# Fitting a minibinder to a polymer-forming cytoskeletal protein

A lone cysteine marks one end of the binding site on this polymer-forming cytoskeletal protein from Alphaproteobacteria. Before it runs a stretch of short strands and loops, offering a 70-residue minibinder both backbone to pair with and hydrophobic side chains to cover. Every structure and binding outcome here was computed, and none was measured in an assay.

Target sequence: MKPVSHTNRLNVGKNVKLKGGVITCDILSVEGKIEASLPSASEIEIGSGGYFKGKAKVTNADISGDFEGELQVKDVLTIRKGGVVSGTVRYGKIVIESGGKISGDMQSFDSMESGR

Starting binder: SSKRRIRTTEMTYKAKTKDLKVIERELKEFLLEATEKGKEFGGFRISPDIEVEVEPGAGPTVQVILTKVD

Predicted starting complex, target first:
């Protein structure tokens, strides 16, 4: 049987703040403000002016706004112009466009692999 | 038998009032309703203790959209 992609997407618009709890979705698009846990998603997208604080584990991330906290990106973390990621960050691959910023404790999963 | 089609299921909250307390209540109810319909939306869930705030001046610009593409 071929995989059937059933993809849900939550878009949280400007001027909305969600706080607390756990969000389960495939794609989270943030133009407002969210303080929560995103324990497993395919993608987080933070638009310009958007803000996410908390813990997020995703396959891909596309950041044009602000992320604070713990971010684990299994594949590609892209930080676009105006994007700021801070805190504890782990990634497979990172792409930082001109004007993007990352700070704090960042490390690729490959570099964490060996204590030898 | 089916034809080749893309199905999209959507729930949209868009504020129709400027009363922030009404917007916050309705949006929380919307998100909880979406969780109850989780199978229709591919397993979407949000914790029932989620707090919803809307910034002053937001009024009718408040929008939250949940979509699923089959």

In the starting model, the binder's second strand paired with target K17 and K19, while its third ran along the target from T7 to G13. A helix and the following loop covered the target's L10, V16, L18, I23 and that cysteine, C25. Each round made swaps in the binder and compared the result with the parent sequence, the best design up to that point.

## Round 1: E33K + F41L

The E33K + F41L variant was predicted to bind far better than the starting design, and it became the parent sequence. Both positions lay in the helix. Residue 33 had no steady target contact before or after, while the backbone hydrogen bond from residue 41 moved from target N8 to H6.

The pose shifted too. Binder G43 and F44 picked up target N8, and the third strand changed register, with binder T67 pairing with target T7 instead of R9. This rearrangement may explain the gain, but neither swap can claim it alone.

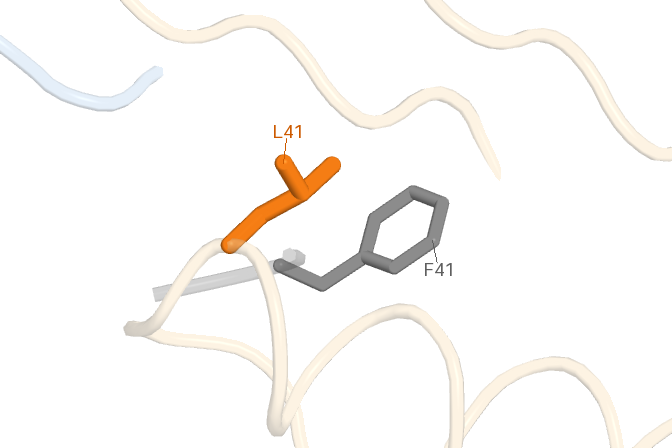
F41L, with the old binder laid onto the new pose and no target residue near enough to draw; close-ups show old side chains in gray, new ones in orange and target residues in blue. Only one of the repeated predictions is pictured each time, with dashes for its possible hydrogen bonds; the discussion ignores those that don't recur across predictions.

## Round 2: G42L + R45K

After G42L + R45K, the binder was expected to hold the target more loosely than the parent sequence did, so both loop swaps were dropped. Residue 45 kept its backbone pairing with target T24, and residue 42 bonded to H6 as well as N8. These contacts did not explain the decline, though leucine may have restricted a loop that needed glycine's flexibility.

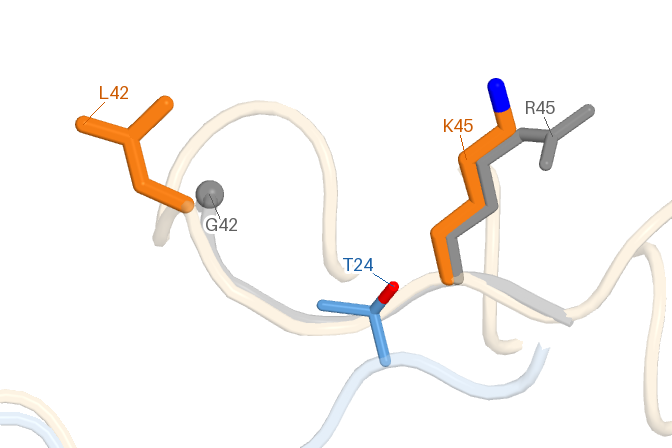
G42L + R45K, shown with target T24.

## Round 3: P56E + T67E

With P56E + T67E, predicted binding stayed about the same, and the parent sequence was kept. Loop residue 56 only grazed target N15 in either form. In the third strand, glutamate at 67 still lay against target T7 and bonded to N8, but lost threonine's backbone pairing with T7. Binder K68 also left target H6, all at little apparent net cost.

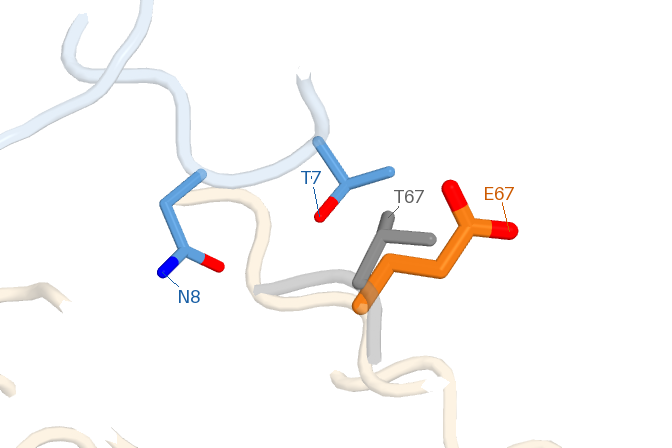
T67E beside target T7 and N8.

## Round 4: I46M

I46M was judged better than the parent sequence in predicted binding and was carried forward. Isoleucine at this loop position had only brushed target L10 and V22, whereas methionine settled against L10 and I23. Its longer, unbranched side chain probably reached that hydrophobic patch more easily. Elsewhere, binder K68 gained target V4, while I50 lost target G20 and E51 no longer rested against K19.

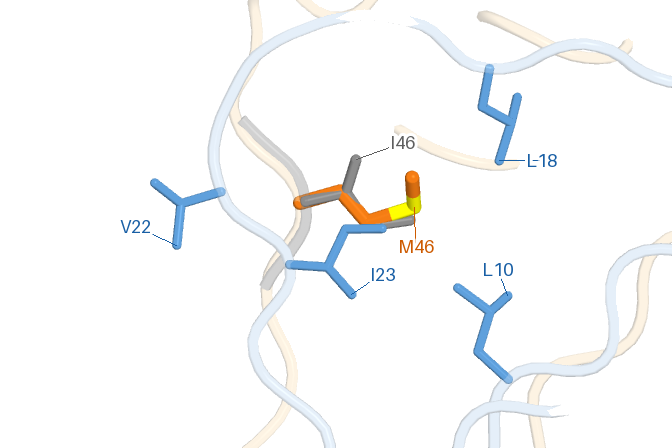
I46M among target L10, L18, V22 and I23.

## Round 5: T67L

After T67L, the modelled hold on the target was far weaker, and the swap was discarded. Like glutamate earlier, leucine stayed against target T7 and bonded to N8 but lost the backbone pairing with T7. This time binder K68 also left target V4, and V69 stopped pairing with S5. Since glutamate had been tolerated in an earlier parent, that wider fraying of the strand seemed the likelier cause.

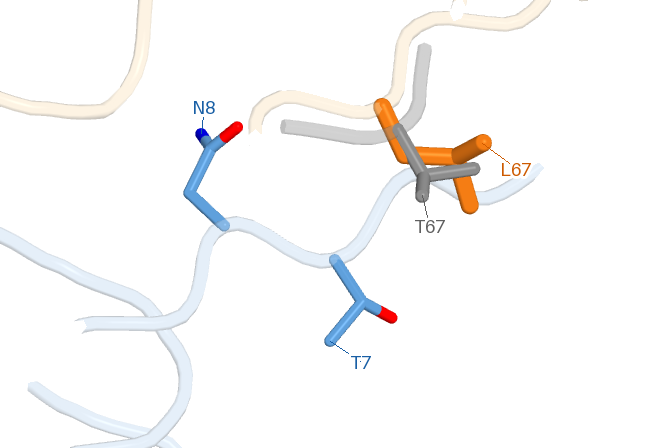
T67L next to target T7 and N8.

## Round 6: R4E + F44G

With R4E + F44G, the binder was predicted to bind far less avidly, and neither swap was kept. No reliable complex emerged. In the parent sequence, R4 had rested against target K2 and bonded to the backbone of P3, while F44 covered N8, L10 and C25. Removing that aromatic ring plausibly left a gap, although the charge reversal at 4 could also have contributed.

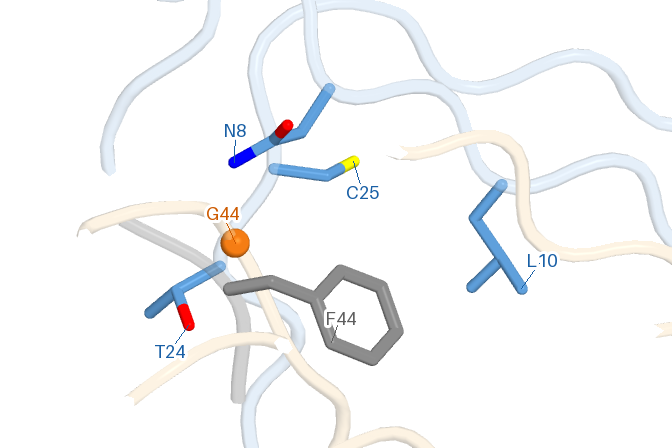
F44G with target N8, L10, T24 and C25.

## Round 7: F44S + D70M

The F44S + D70M variant also came out far worse in predicted binding and was set aside, its position on the target uncertain. Binder D70, at the tip of the third strand, had touched target V4. Serine at 44, like glycine, was too small to cover what phenylalanine had. The shared outcome pointed toward the ring, though neither round changed it alone.

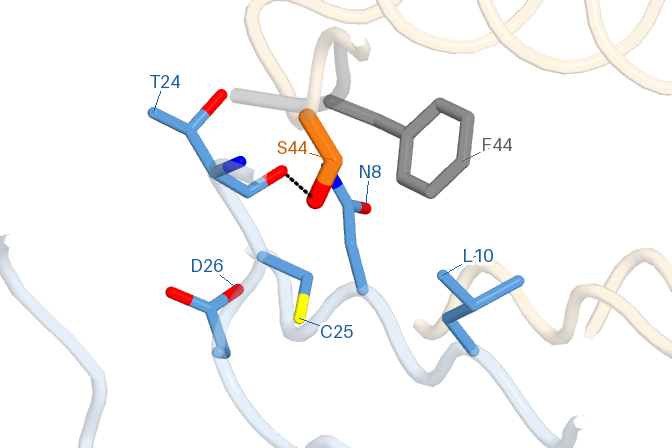
F44S with target N8, L10, T24, C25 and D26.

## Round 8: L27S

After L27S, the binder's expected grip was far looser, so leucine stayed. It had reached from the helix to target V16, and without it the model could not place the binder dependably. A small polar side chain probably left that hydrophobic contact unfilled, and may also have weakened the binder's own core.

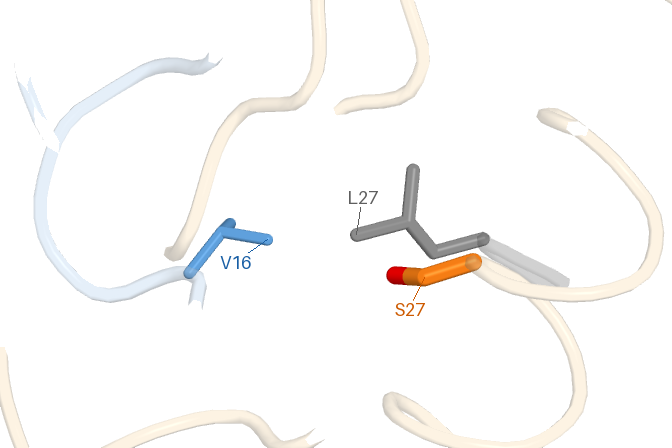
L27S facing target V16.

## Round 9: S1K + I50Y

With S1K + I50Y, computed binding fell far below that of the parent sequence, which remained in place. Again there was no trustworthy pose. Binder S1 had made no lasting target contact, while loop residue I50 had leaned on target L18. Crowding by the larger tyrosine was the natural suspect, but it was not tested separately.

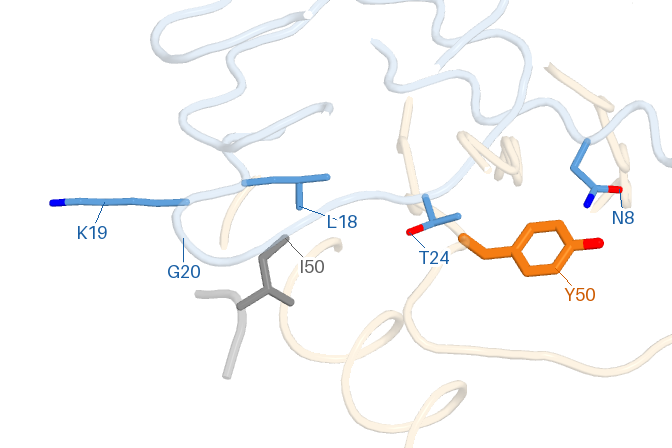
I50Y, with the variant laid onto the earlier design's pose, near target N8, L18, K19, G20 and T24.

## Round 10: M46I + V62Q

M46I + V62Q was rated far worse for predicted binding and went no further. Restoring isoleucine at 46 gave up the fit against target L10 and I23, undoing round 4. Glutamine at 62, in the third strand, still touched target V16, but probably suited that nonpolar neighbor less than valine had. The strand's end also lost its pairing with target T7 and S5 and its contact with V4.

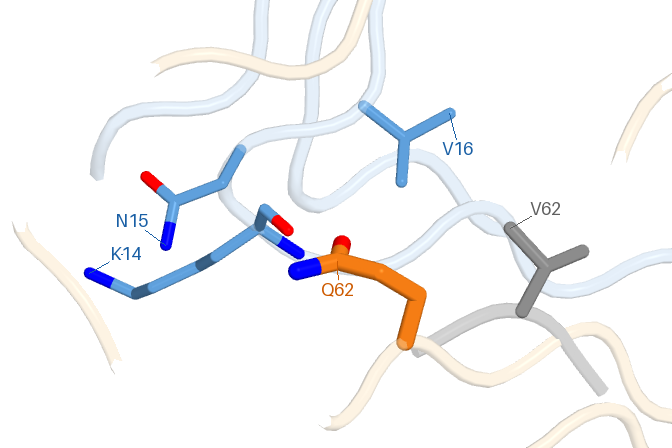
V62Q near target K14, N15 and V16, with the old binder laid onto the new pose.

## Round 11: L27K + M46L

After L27K + M46L, the binder was predicted to hold on far more weakly, and both swaps were dropped. The complex was too uncertain to read new contacts from. Lysine put a charge where leucine had met target V16, consistent with round 8's suggestion that position 27 needed a hydrophobic residue. Whether leucine could replace methionine against target L10 and I23 remained open.

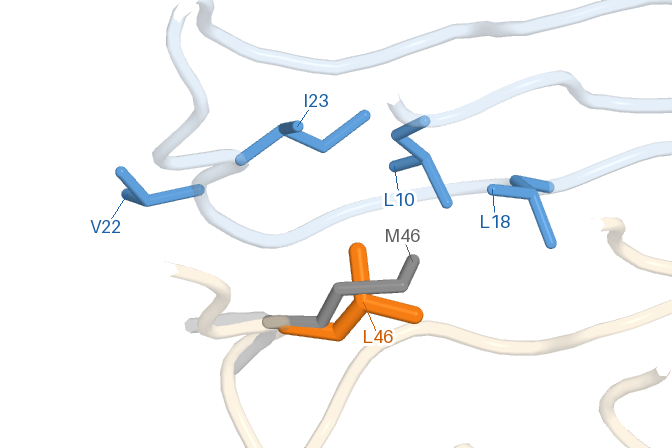
M46L among target L10, L18, V22 and I23.

## Round 12: M46S + I50V

With M46S + I50V, the binder looked far less avid in the prediction, and the parent sequence stood. Serine at 46 lost target L10 and I23 and merely skimmed V22. Valine at 50 still reached target L18, but binder L31 no longer did, and G43 and T67 lost their bonds to target N8. Shrinking both side chains probably left the hydrophobic patch underfilled.

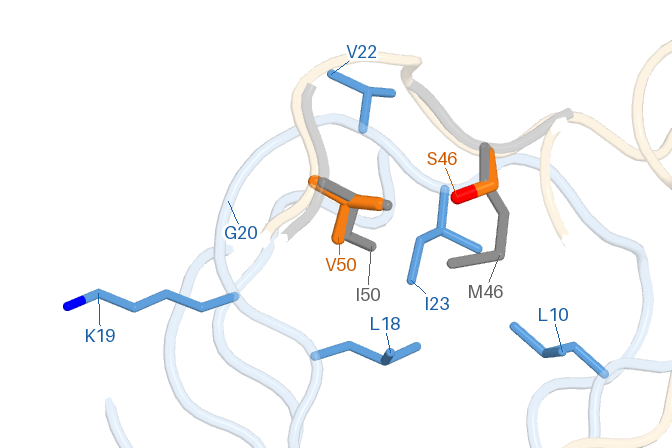
M46S + I50V with target L10, L18, K19, G20, V22 and I23.

## Round 13: L41I + Q63H

The L41I + Q63H variant was judged a weaker binder by the prediction and was not retained. Isoleucine at 41 lost the backbone bond to target H6 and only grazed N8. Histidine at 63 stayed paired with target N11 but traded glutamine's additional hydrogen bond for simple contact. The third strand's end again slipped from target V4 and S5. Either swap could have been responsible.

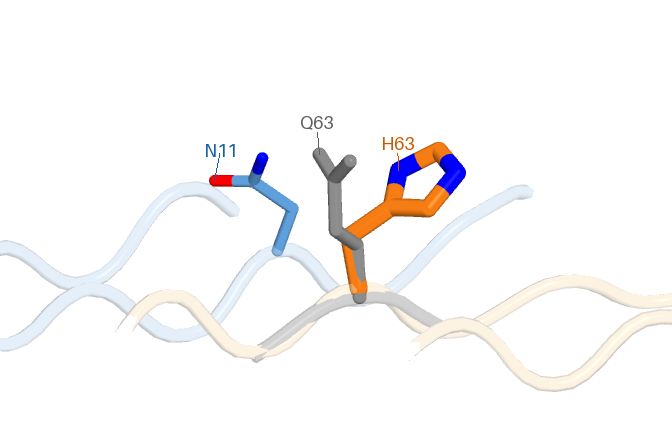
Q63H beside target N11.

## Round 14: I65L

After I65L, the modelled grip was far looser, so isoleucine was kept. Both residues paired with the backbone of target R9 and lay against that residue. Elsewhere, binder K68 lost target V4 and E51 gained contact with K19, changes too modest to explain the drop. Isoleucine branches close to the backbone, which favors strands, and may have supported this one better.

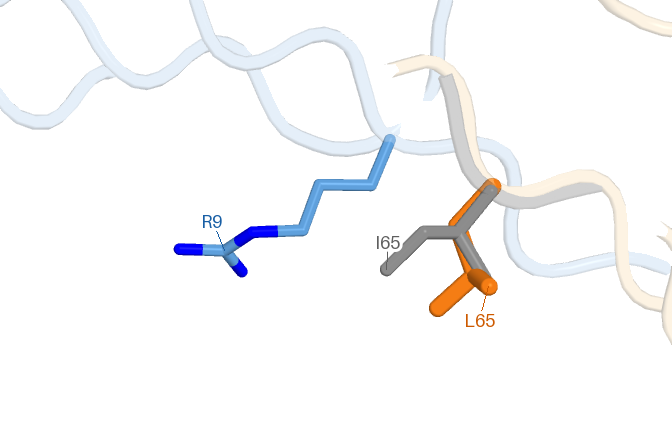
I65L against target R9.

## Round 15: T9V + P60A

With T9V + P60A, the binder was predicted to bind more avidly, and this variant became the parent sequence. Residue 9, in the binder's first strand, had no steady target contact in either form. Loop residue 60 had brushed target K14, N15 and V16, and as alanine it brushed only K14 and V16. The contacts did not explain the gain. Valine may have steadied the fold, or losing proline may have relaxed the loop.

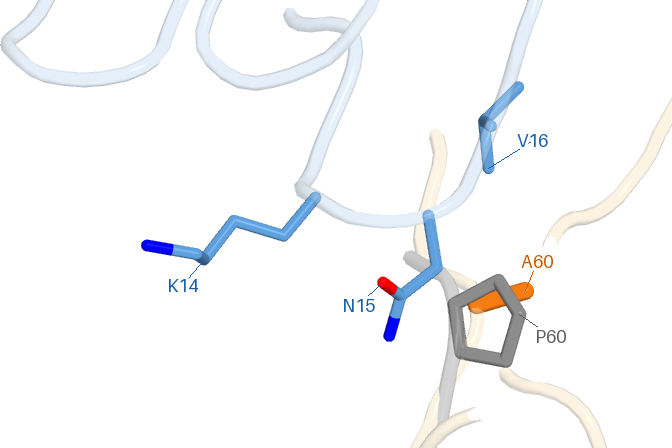
P60A near target K14, N15 and V16.

## Round 16: E53I

E53I was judged equivalent in predicted binding and was not adopted. Isoleucine in the second strand kept both the backbone pairing with target K17 and the contact against it. Glutamate had formed no salt bridge with that lysine, which may be why its charge was dispensable.

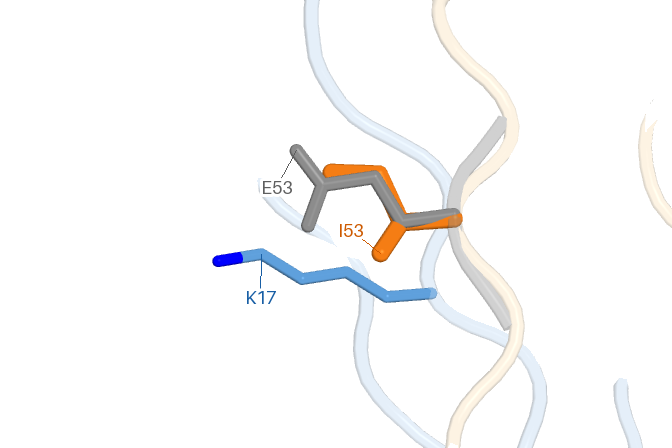
E53I alongside target K17.

## Round 17: S2K

After S2K, the binder was expected to hold on about as tightly as the parent sequence, which was retained. Neither serine nor lysine near the binder's N-terminus made a lasting target contact, so the added charge apparently had little to act on.

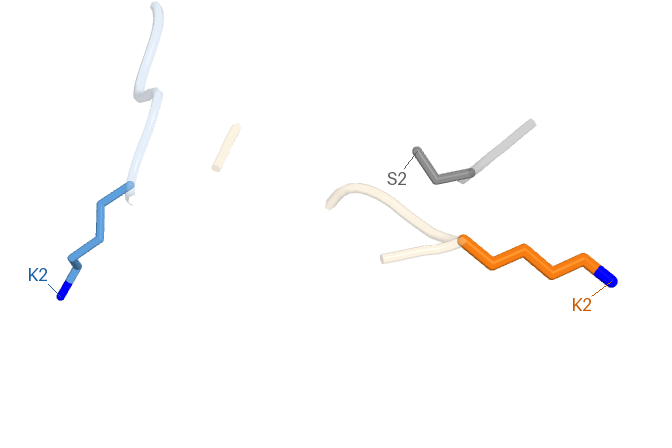
The binder's S2K swap, shown with the target's own K2.

## Round 18: I65T + T67E

With I65T + T67E, predicted binding was far weaker, and neither swap was carried forward. Threonine at 65 kept the backbone pairing with target R9 but no longer rested against it. Glutamate at 67 kept only its bond to N8, losing target T7, and contacts with target P3, V4 and L18 also fell away elsewhere.

T67E had been tolerated in round 3, casting suspicion on I65T, though the parent differed. Threonine is branched like isoleucine, so position 65 may need nonpolar bulk as well as shape.

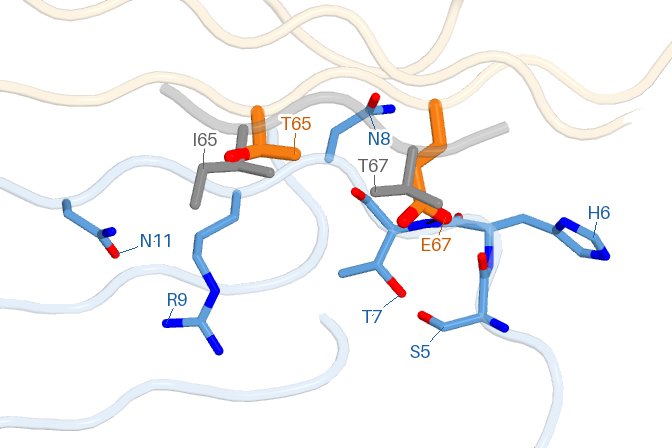
I65T + T67E along target S5, H6, T7, N8, R9 and N11.

## The final design

The best design came from round 15 and carried T9V + E33K + F41L + I46M + P60A. It was predicted to bind far better than the starting binder, with a confidently modelled interface.

Final binder: SSKRRIRTVEMTYKAKTKDLKVIERELKEFLLKATEKGKELGGFRMSPDIEVEVEPGAGATVQVILTKVD

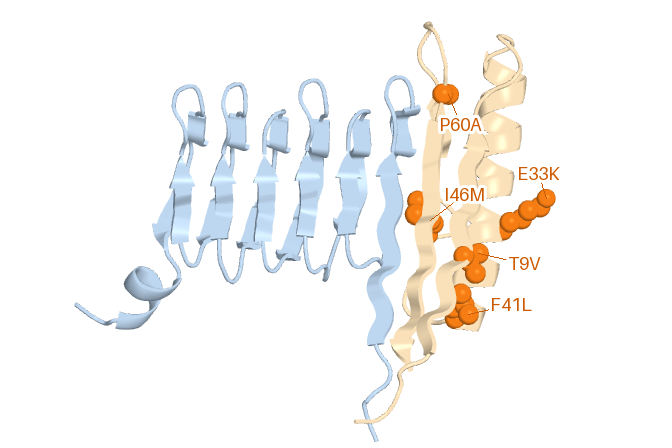
The whole final complex, with the target in pale blue, the binder in pale orange and side chains that differ from the start as orange spheres.

## What this target wants from a binder

The predictions favored extensive backbone pairing. Binder T61, Q63, I65, T67 and V69 paired with target G13, N11, R9, T7 and S5. Binder E51, E53 and E55 paired with K19, K17 and N15, and R45 and S47 with T24 and V22. Binder E55 added a salt bridge to target K33, while the backbone of residues 41 to 43 bonded to H6 and N8.

Between those strands, the models favored well-fitted hydrophobic side chains: binder L27 and V62 against target V16, L31, I50 and V52 against L18, flexible M46 against L10 and I23, and aromatic F44 against N8 and C25. Single swaps supported leucine at 27, methionine at 46, isoleucine at 65 and threonine over leucine at 67. The evidence for F44, I50, V62 and glycine at 42 came only from paired swaps, while positions 2 and 53 tolerated the changes tried.

The predictions argued against small or polar residues at the hydrophobic contacts, and against changes that loosen the third strand from the target's N-terminal stretch. At position 65, even replacing isoleucine with its isomer came at a large predicted cost.